# A minibinder on the helical face of a Bacillota transcriptional regulator

The binder covers a largely helical surface of a transcriptional regulator from Bacillota, where leucines and phenylalanines lie among charged and polar side chains. The binder itself has three helices and 66 residues. All structures and effects on binding described here come from computer prediction, not from experiment.

Target sequence: MDTTRRLPDGELAVMQALWDLEPPVTSGELQQQLKESHPMALTTLLTVLTRLADKEFVKIEKEGRSSRYFPLITRESYLAGQSRRFLDQLCGGSLSAFAAALCDSGLTREELDELRDLLERGTL

Starting binder: QESSEEIKEKIKKYLEKAEKKVKTFKKGIGGFYLKLFNLVKKIVKKIKDPKLALKIAEKFVDFLFN

Predicted complex (target, then binder):
């Protein structure tokens, strides 16, 4: 399971809808949740869900002729991975070296603490 | 070979591109990306070495799109 992977926008939109609902979730509930922000045809949604399942972001459980969907990755875990990826891309994976460079840049202690919280906790 | 003014213009373009992308994120995670953008913008403004500032702005755009 690779939580540092950036999801394409359509896949991320589906995950955001899934995180806002109580599992188990149906494709109809997802389509309705997406209607205002990222509307998509049911066939497109099902394709995106399959891609997310292949990436181990979603678990698909069959219930007769229909399916139920579960997130395998929490919103918080996804953002923690994005924080790690940000660190890797900006400073080669070293938080202490990145922090030292930022201290030389003249950032305030409050700004450095905010950055640390965002990068280490992955929370909003 | 690049002048300080050319580097500053490139930084501005990267930050504008980043801002546009960040604004596309939905409320559930948009706060995270907006906080990162605001922090990167502050860092870029405070860094004395313009080539380092440009590199950070460029890497942030790469982070957002790739």
């Amino acid at each position: 399971m690779d939580t540092t992977r950036r999801l394409p926008d359509g896949e991320l939109a589906v995950m955001q809808a899934l995180w806002d609902l109580e599992p188990p979730v149906t494709s109809g509930e997802l389509q309705q949740q997406l209607k205002e922000s990222h509307p998509m045809a049911l066939t497109t949604l099902l394709t995106v869900l399959t891609r997310l399942a292949d990436k181990e972001f979603v678990k698909i459980e069959k219930e007769g002729r229909s399916s139920r969907y579960f997130p395998l990755i929490t919103r918080e875990s996804y953002l923690a991975g994005q924080s790690r990826r940000f660190l890797d891309q900006l400073c080669g994976g070293s938080l202490s070296a990145f922090a030292a460079a930022l201290c030389d840049s003249g950032l305030t202690r409050e700004e450095l603490d905010e950055l640390r919280d965002l990068l280490e906790r992955g929370t909003l | 070979q690049e002048s300080s003014e050319e580097i500053k213009e490139k930084i501005k373009k990267y930050l504008e591109k980043a801002e546009k992308k960040v604004k596309t994120f939905k409320k559930g995670i948009g706060g995270f990306y907006l906080k990162l953008f605001n922090l990167v913008k502050k860092i870029v403004k405070k860094i004395k070495d313009p080539k380092l500032a440009l590199k950070i702005a460029e890497k942030f755009v790469d982070f957002l799109f790739n």

Each variant carries mutations in the binder and is compared with the parent, the best design up to that point.

## Around target R6 and L79

Is the variant with Y33→E and L64→I predicted to bind more tightly or more loosely than the parent? More loosely. Y33 in helix 2 only grazes target Y78, L79 and Q82, whereas E33 forms a salt bridge with target R6. In helix 3, I64 makes a backbone hydrogen bond to R6, but binder F65 loses its own. The new bonds evidently do not ensure a net gain.

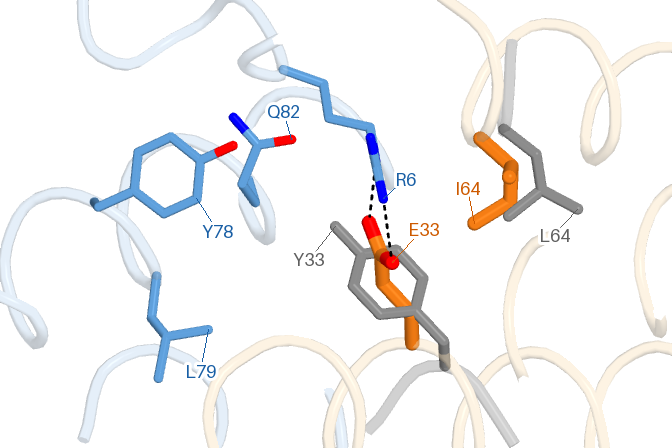
Y33→E and L64→I near target R6, Y78, L79 and Q82, with old side chains gray, new ones orange and target residues blue. Each close-up shows one of several predicted models, with close polar atoms joined by dashes; a bond that most other predictions lack is treated as absent in the text.

After I29→S and F32→Q, should the binder hold the target more or less avidly? Far less, it seems, and no reliable pose emerges. In the parent, loop residue I29 rests on target L12, Q16, R75 and L79, while F32 in helix 2 covers target L79, Q82, S83 and L124. Polar replacements probably leave this patch poorly covered.

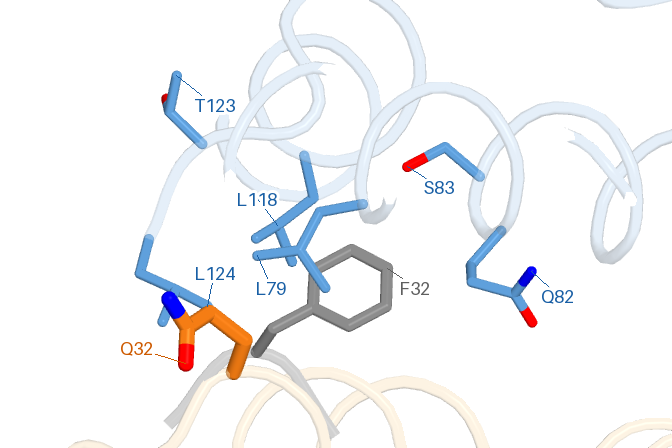
F32→Q, overlaid on the parent's pose, near target L79, Q82, S83 and L124.

Does F32→H with K46→E rate as better, worse or a tie? Much worse in the prediction, with the binder's placement uncertain. Histidine keeps a ring at 32 but is more polar. K46 in helix 2 lies against target L107 and pairs with target E111, which a glutamate would be expected to repel. Either mutation could be responsible.

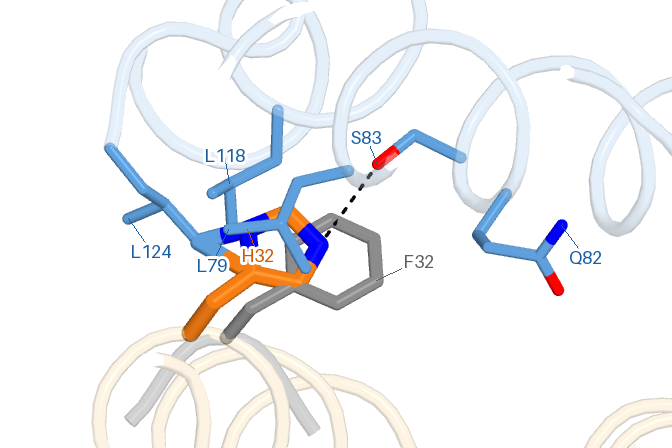
F32→H near target L79, Q82, S83 and L124.

Where does G28→L stand relative to the parent? Behind it in predicted binding. This loop glycine skims target Q16, R75 and L124. Leucine finds no lasting contact, and neighboring binder I29 loses its packing on target R75. The loop may need glycine's small size or backbone freedom.

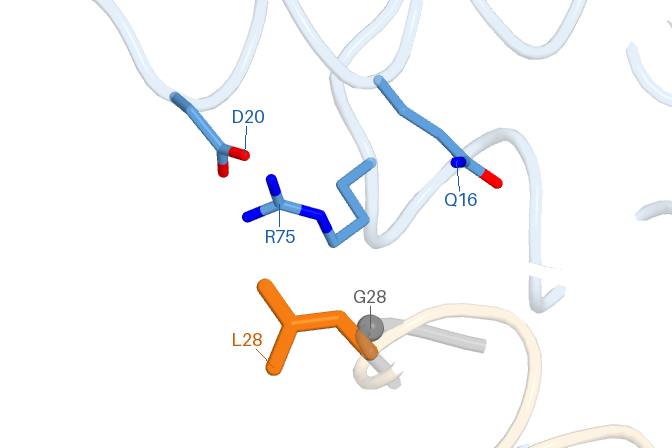
G28→L near target Q16, D20 and R75.

## The binder's second and third helices

Is computed binding increased, decreased or unchanged by K41→L, K59→S and N66→Q? Decreased. Position 41 in helix 2 makes no stable target contact either way. S59 in helix 3 still touches target L90, and terminal Q66 gains a backbone hydrogen bond to target R6. These contacts do not explain the decline.

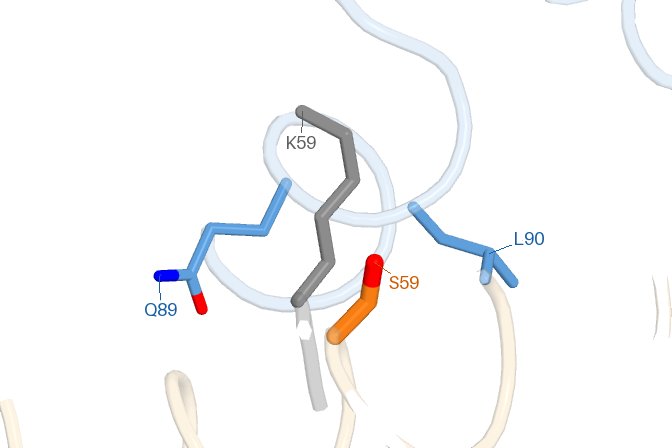
K59→S beside target Q89 and L90.

Is L64→Y good or bad for binding? Bad, by prediction. Tyrosine, like leucine, only brushes target R6. Meanwhile, binder F32 loses target Q82 and L124, and binder K46 stops packing on target L107, suggesting that the larger ring disturbs the fit indirectly.

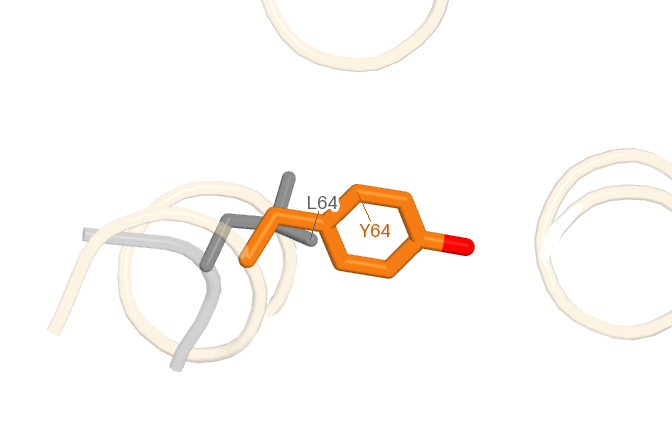
L64→Y, with no target residue close enough to draw.

Do K21→L and F32→L make a tighter or a looser binder? A far looser one is predicted, without a dependable pose. K21 in helix 1 forms a salt bridge with target D9, although it also sits near positively charged target R6. Leucine cannot keep that bridge, and at 32 it lacks the broad aromatic face. The two losses cannot be separated.

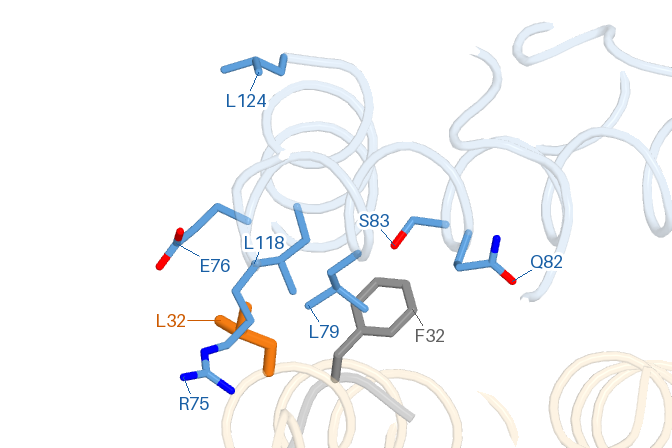
F32→L near target L79, Q82, S83 and L124.

After K42→F, is the target bound more or less avidly? More avidly, the model suggests, and this variant becomes the parent. Position 42 in helix 2 trades a salt bridge with target E111 for packing against E111 and E114. Binder L39 also gains contact with target F86, and binder I47 with target L102. A ring lying along the glutamates' carbon chains may be worth more than an exposed ion pair.

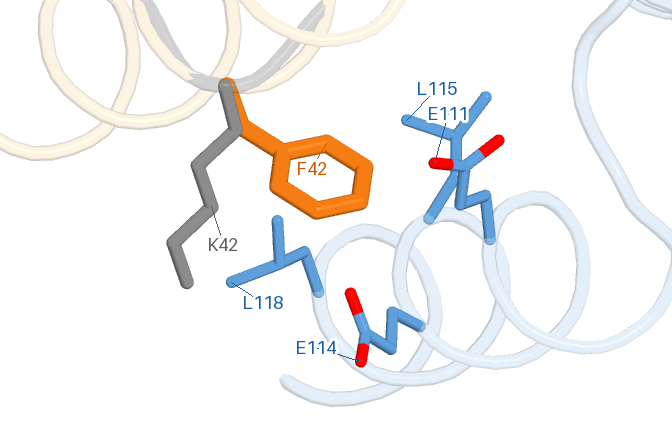
K42→F, with the old binder overlaid on the new pose, near target E111, E114, L115 and L118.

## Target F86 and the patch around L102

Is the variant with L36→F, V40→Y and F63→L better, worse or tied? Far worse as modelled, with no trustworthy placement. All three original side chains pack on target F86, and F63 in helix 3 also covers target Q82, R85 and Q89. Enlarging two helix 2 residues while removing that ring probably spoils a close fit.

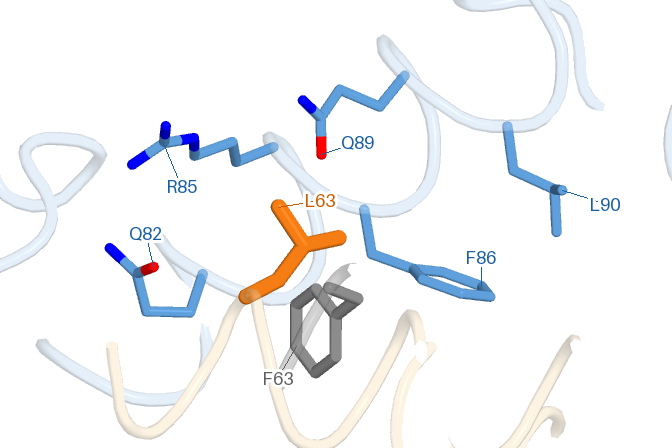
F63→L near target Q82, R85, F86 and Q89.

Where do I47→F and N66→E leave the binder relative to the parent? Behind it, according to the prediction. Loop residue I47 touches target L102 and L107, but phenylalanine keeps only L102, and binder K48 loses target G106. E66 merely skirts target R6, R85 and Q89. The ring may suit this turn less well than isoleucine.

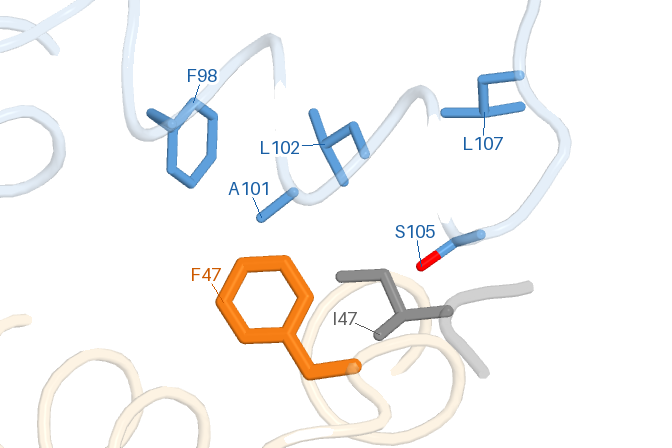
I47→F near target F98, L102, S105 and L107.

Do Y33→F, K48→E and N66→K raise, lower or preserve binding? They are predicted to lower it. F33 and K66 remain marginal to the interface, while E48 gives up the lysine's contact with target G106. Nearby, binder I47 loses target L107, so a loosened loop is one plausible cause.

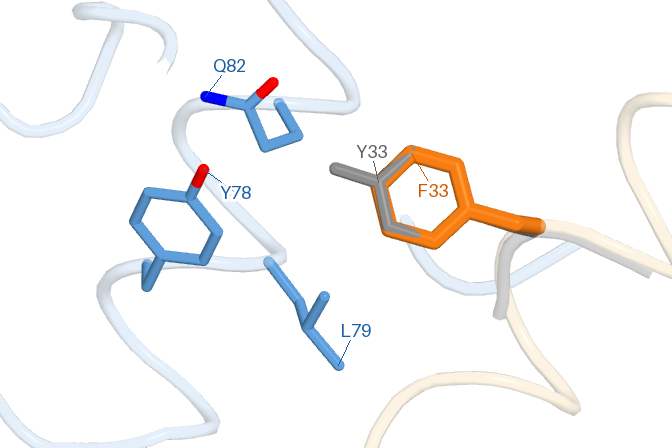
Y33→F near target Y78, L79 and Q82.

## The first helix and the hydrophobic center

Good or bad for binding: S4→D? Neither, as computed, so the parent stays. Both serine and aspartate lack a steady target contact at this early position in helix 1, which fits the neutral result.

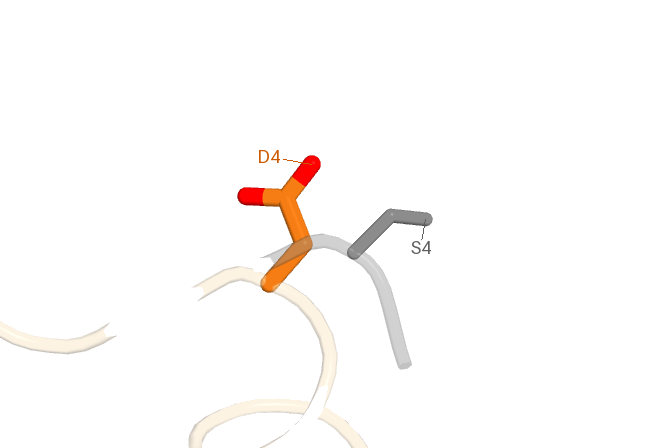
S4→D, with no target residue near enough to show.

Is the variant with I43→L, L52→F and K59→R a tighter or a looser binder? Tighter in the model, and all three mutations carry forward. L52 in helix 3 hardly reaches target A101 and S105, whereas F52 packs on both, and on target F98 and L102. L43 in helix 2 keeps target L102 and L115 but releases F98. R59 retains target L90, hydrogen-bonds to its backbone and reaches target Q89. Fuller packing and the new bond may both help, though no mutation is isolated.

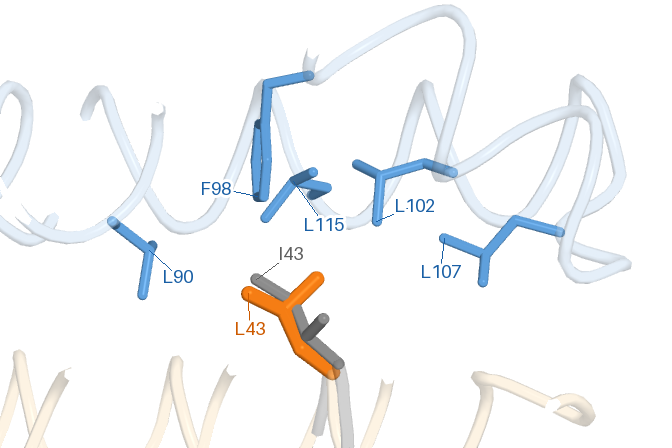
I43→L among target L90, F98, L102, L107 and L115.

With F32→W, I56→T and F60→N, does the binder engage more or less avidly? Much less, the prediction indicates. W32 keeps the parent's packing and adds a hydrogen bond to target S83. In helix 3, however, I56 packs on target L90 and F98, while T56 scarcely touches L90. N60 puts a polar amide against target F86 in place of a ring. Lost hydrophobic surface is a likely cost.

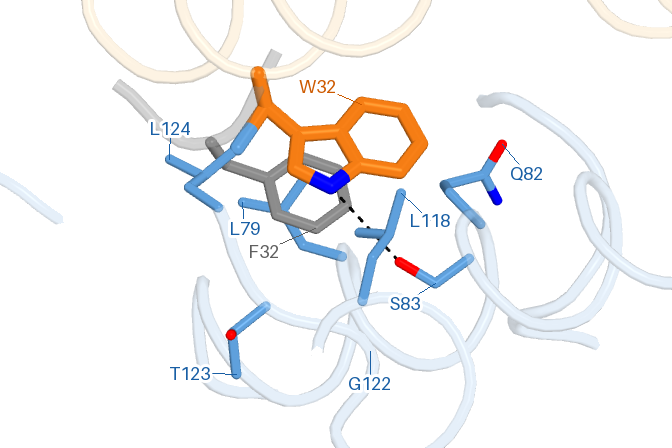
F32→W near target L79, Q82, S83 and L124.

## The rim near target R6 and R85

Better, worse or a tie for Y33→E with N66→H? A predicted tie, leaving the parent in place. E33 again pairs with target R6, and binder F65 again loses its backbone bond there, so the two effects may offset each other. H66, like asparagine, only grazes target R6 and R85.

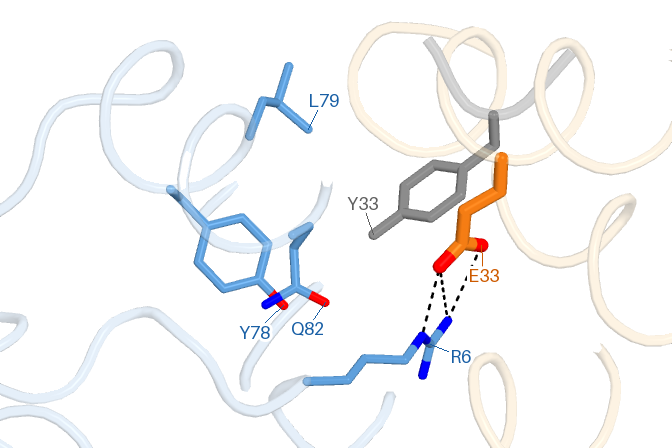
Y33→E near target R6, Y78, L79 and Q82.

Where does the variant with F42→H, K48→F and L64→D stand? Far behind the parent in predicted binding, with no credible pose. In the parent, F42 packs on target E114, K48 shares a backbone hydrogen bond with target S105, and L64 lightly touches target R6. Greater polarity at 42 or 64 could harm packing, but the cause is unresolved.

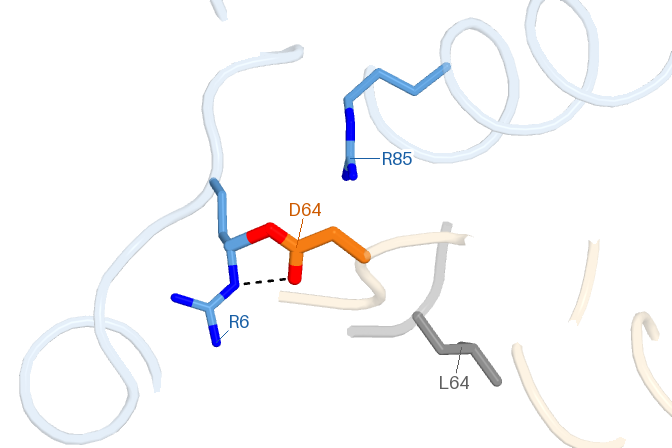
L64→D near target R6 and R85.

Is binding increased, decreased or unchanged after L36→Y, D62→L and F63→S? Sharply decreased, as computed. Y36 stays on target F86, reaches target L124 and hydrogen-bonds to target S83. L62 in helix 3 remains peripheral. S63 keeps the backbone bond to target R85 but loses all the ring's packing, which may outweigh the gains.

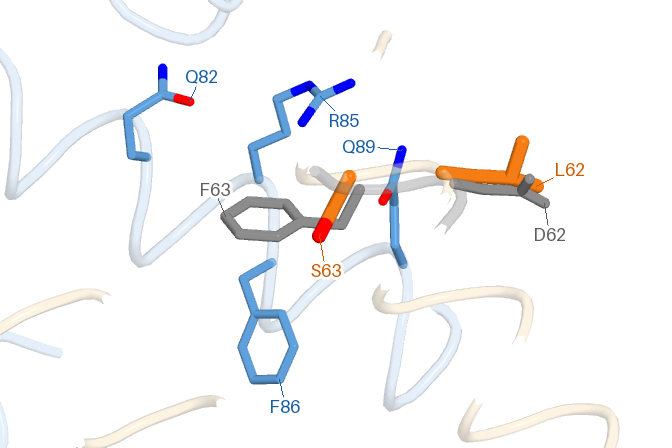
F63→S and D62→L near target Q82, R85, F86 and Q89.

Are L64→Y and F65→Y together good or bad for binding? Very bad, in the prediction. Y64 now packs on target R6, but Y65 loses the backbone hydrogen bond to it, and binder I29 slips off target Q16 and R75. Since L64→Y alone hurts an earlier parent, both mutations may contribute.

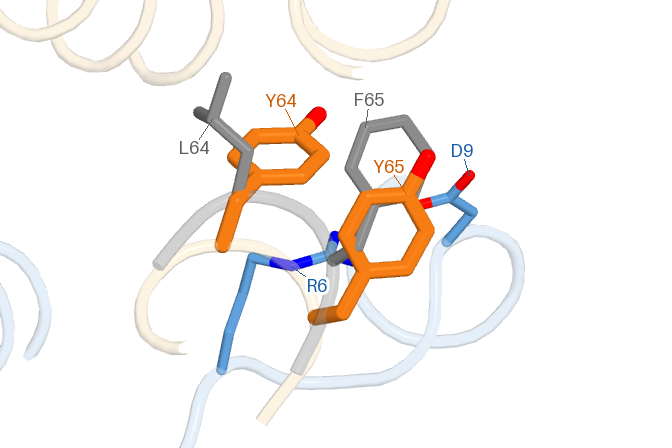
L64→Y and F65→Y near target R6 and D9.

## Helix 2 against target F86 and G106

Do L36→A and K46→R give a tighter or a looser binder? Tighter, by prediction, and both are kept. A36 still touches target F86 despite its small size. R46 preserves the packing on target L107 and the salt bridge with target E111, and adds hydrogen bonding to the backbone of target G106. Binder L43 shifts from target L115 to L90. Arginine may secure the loop while alanine lets the helix settle, but their contributions are not separated.

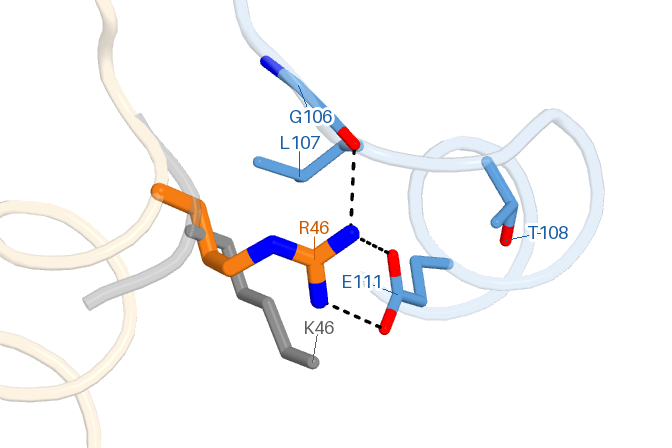
K46→R near target G106, L107, T108 and E111.

## What this target wants from a binder

The best design combines L36→A, K42→F, I43→L, K46→R, L52→F and K59→R. It is predicted to bind far better than the starting binder, with a confidently modelled interface.

Final binder: QESSEEIKEKIKKYLEKAEKKVKTFKKGIGGFYLKAFNLVKFLVKRIKDPKFALKIAERFVDFLFN

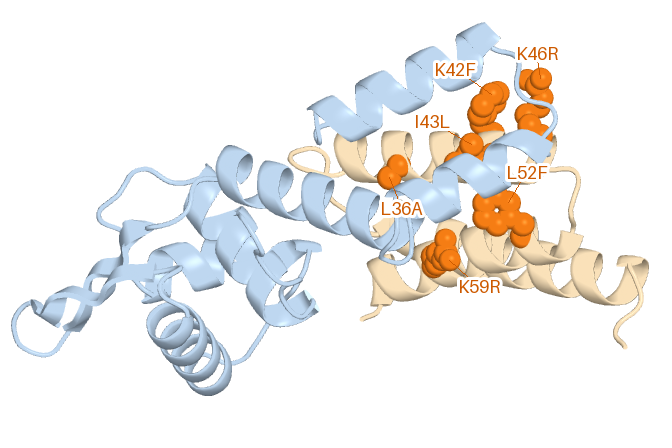
The final complex, with the target pale blue, the binder pale orange and side chains that differ from the start as orange spheres.

The predictions favor broad hydrophobic coverage. Binder I29 and F32 cover the target's L79 region; A36, L39, V40, F60 and F63 surround target F86; and L43, I47, F52 and I56 span target L90, F98 and L102. Every variant replacing F32 or F63 fares far worse, although each also carries other mutations.

At the edges, the predictions favor phenylalanine at binder position 42, the only gain traced to a single mutation. Arginines at 46 and 59, which combine packing with hydrogen bonds to the target's backbone, also belong to improved variants.

They disfavor leucine in place of binder G28 and tyrosine at 64. Less directly, they argue against large rings at 36, polar residues at 29, 56 and 60, and acidic residues at 46 and 48. A new salt bridge or hydrogen bond offers little predicted benefit when it comes at the expense of existing packing.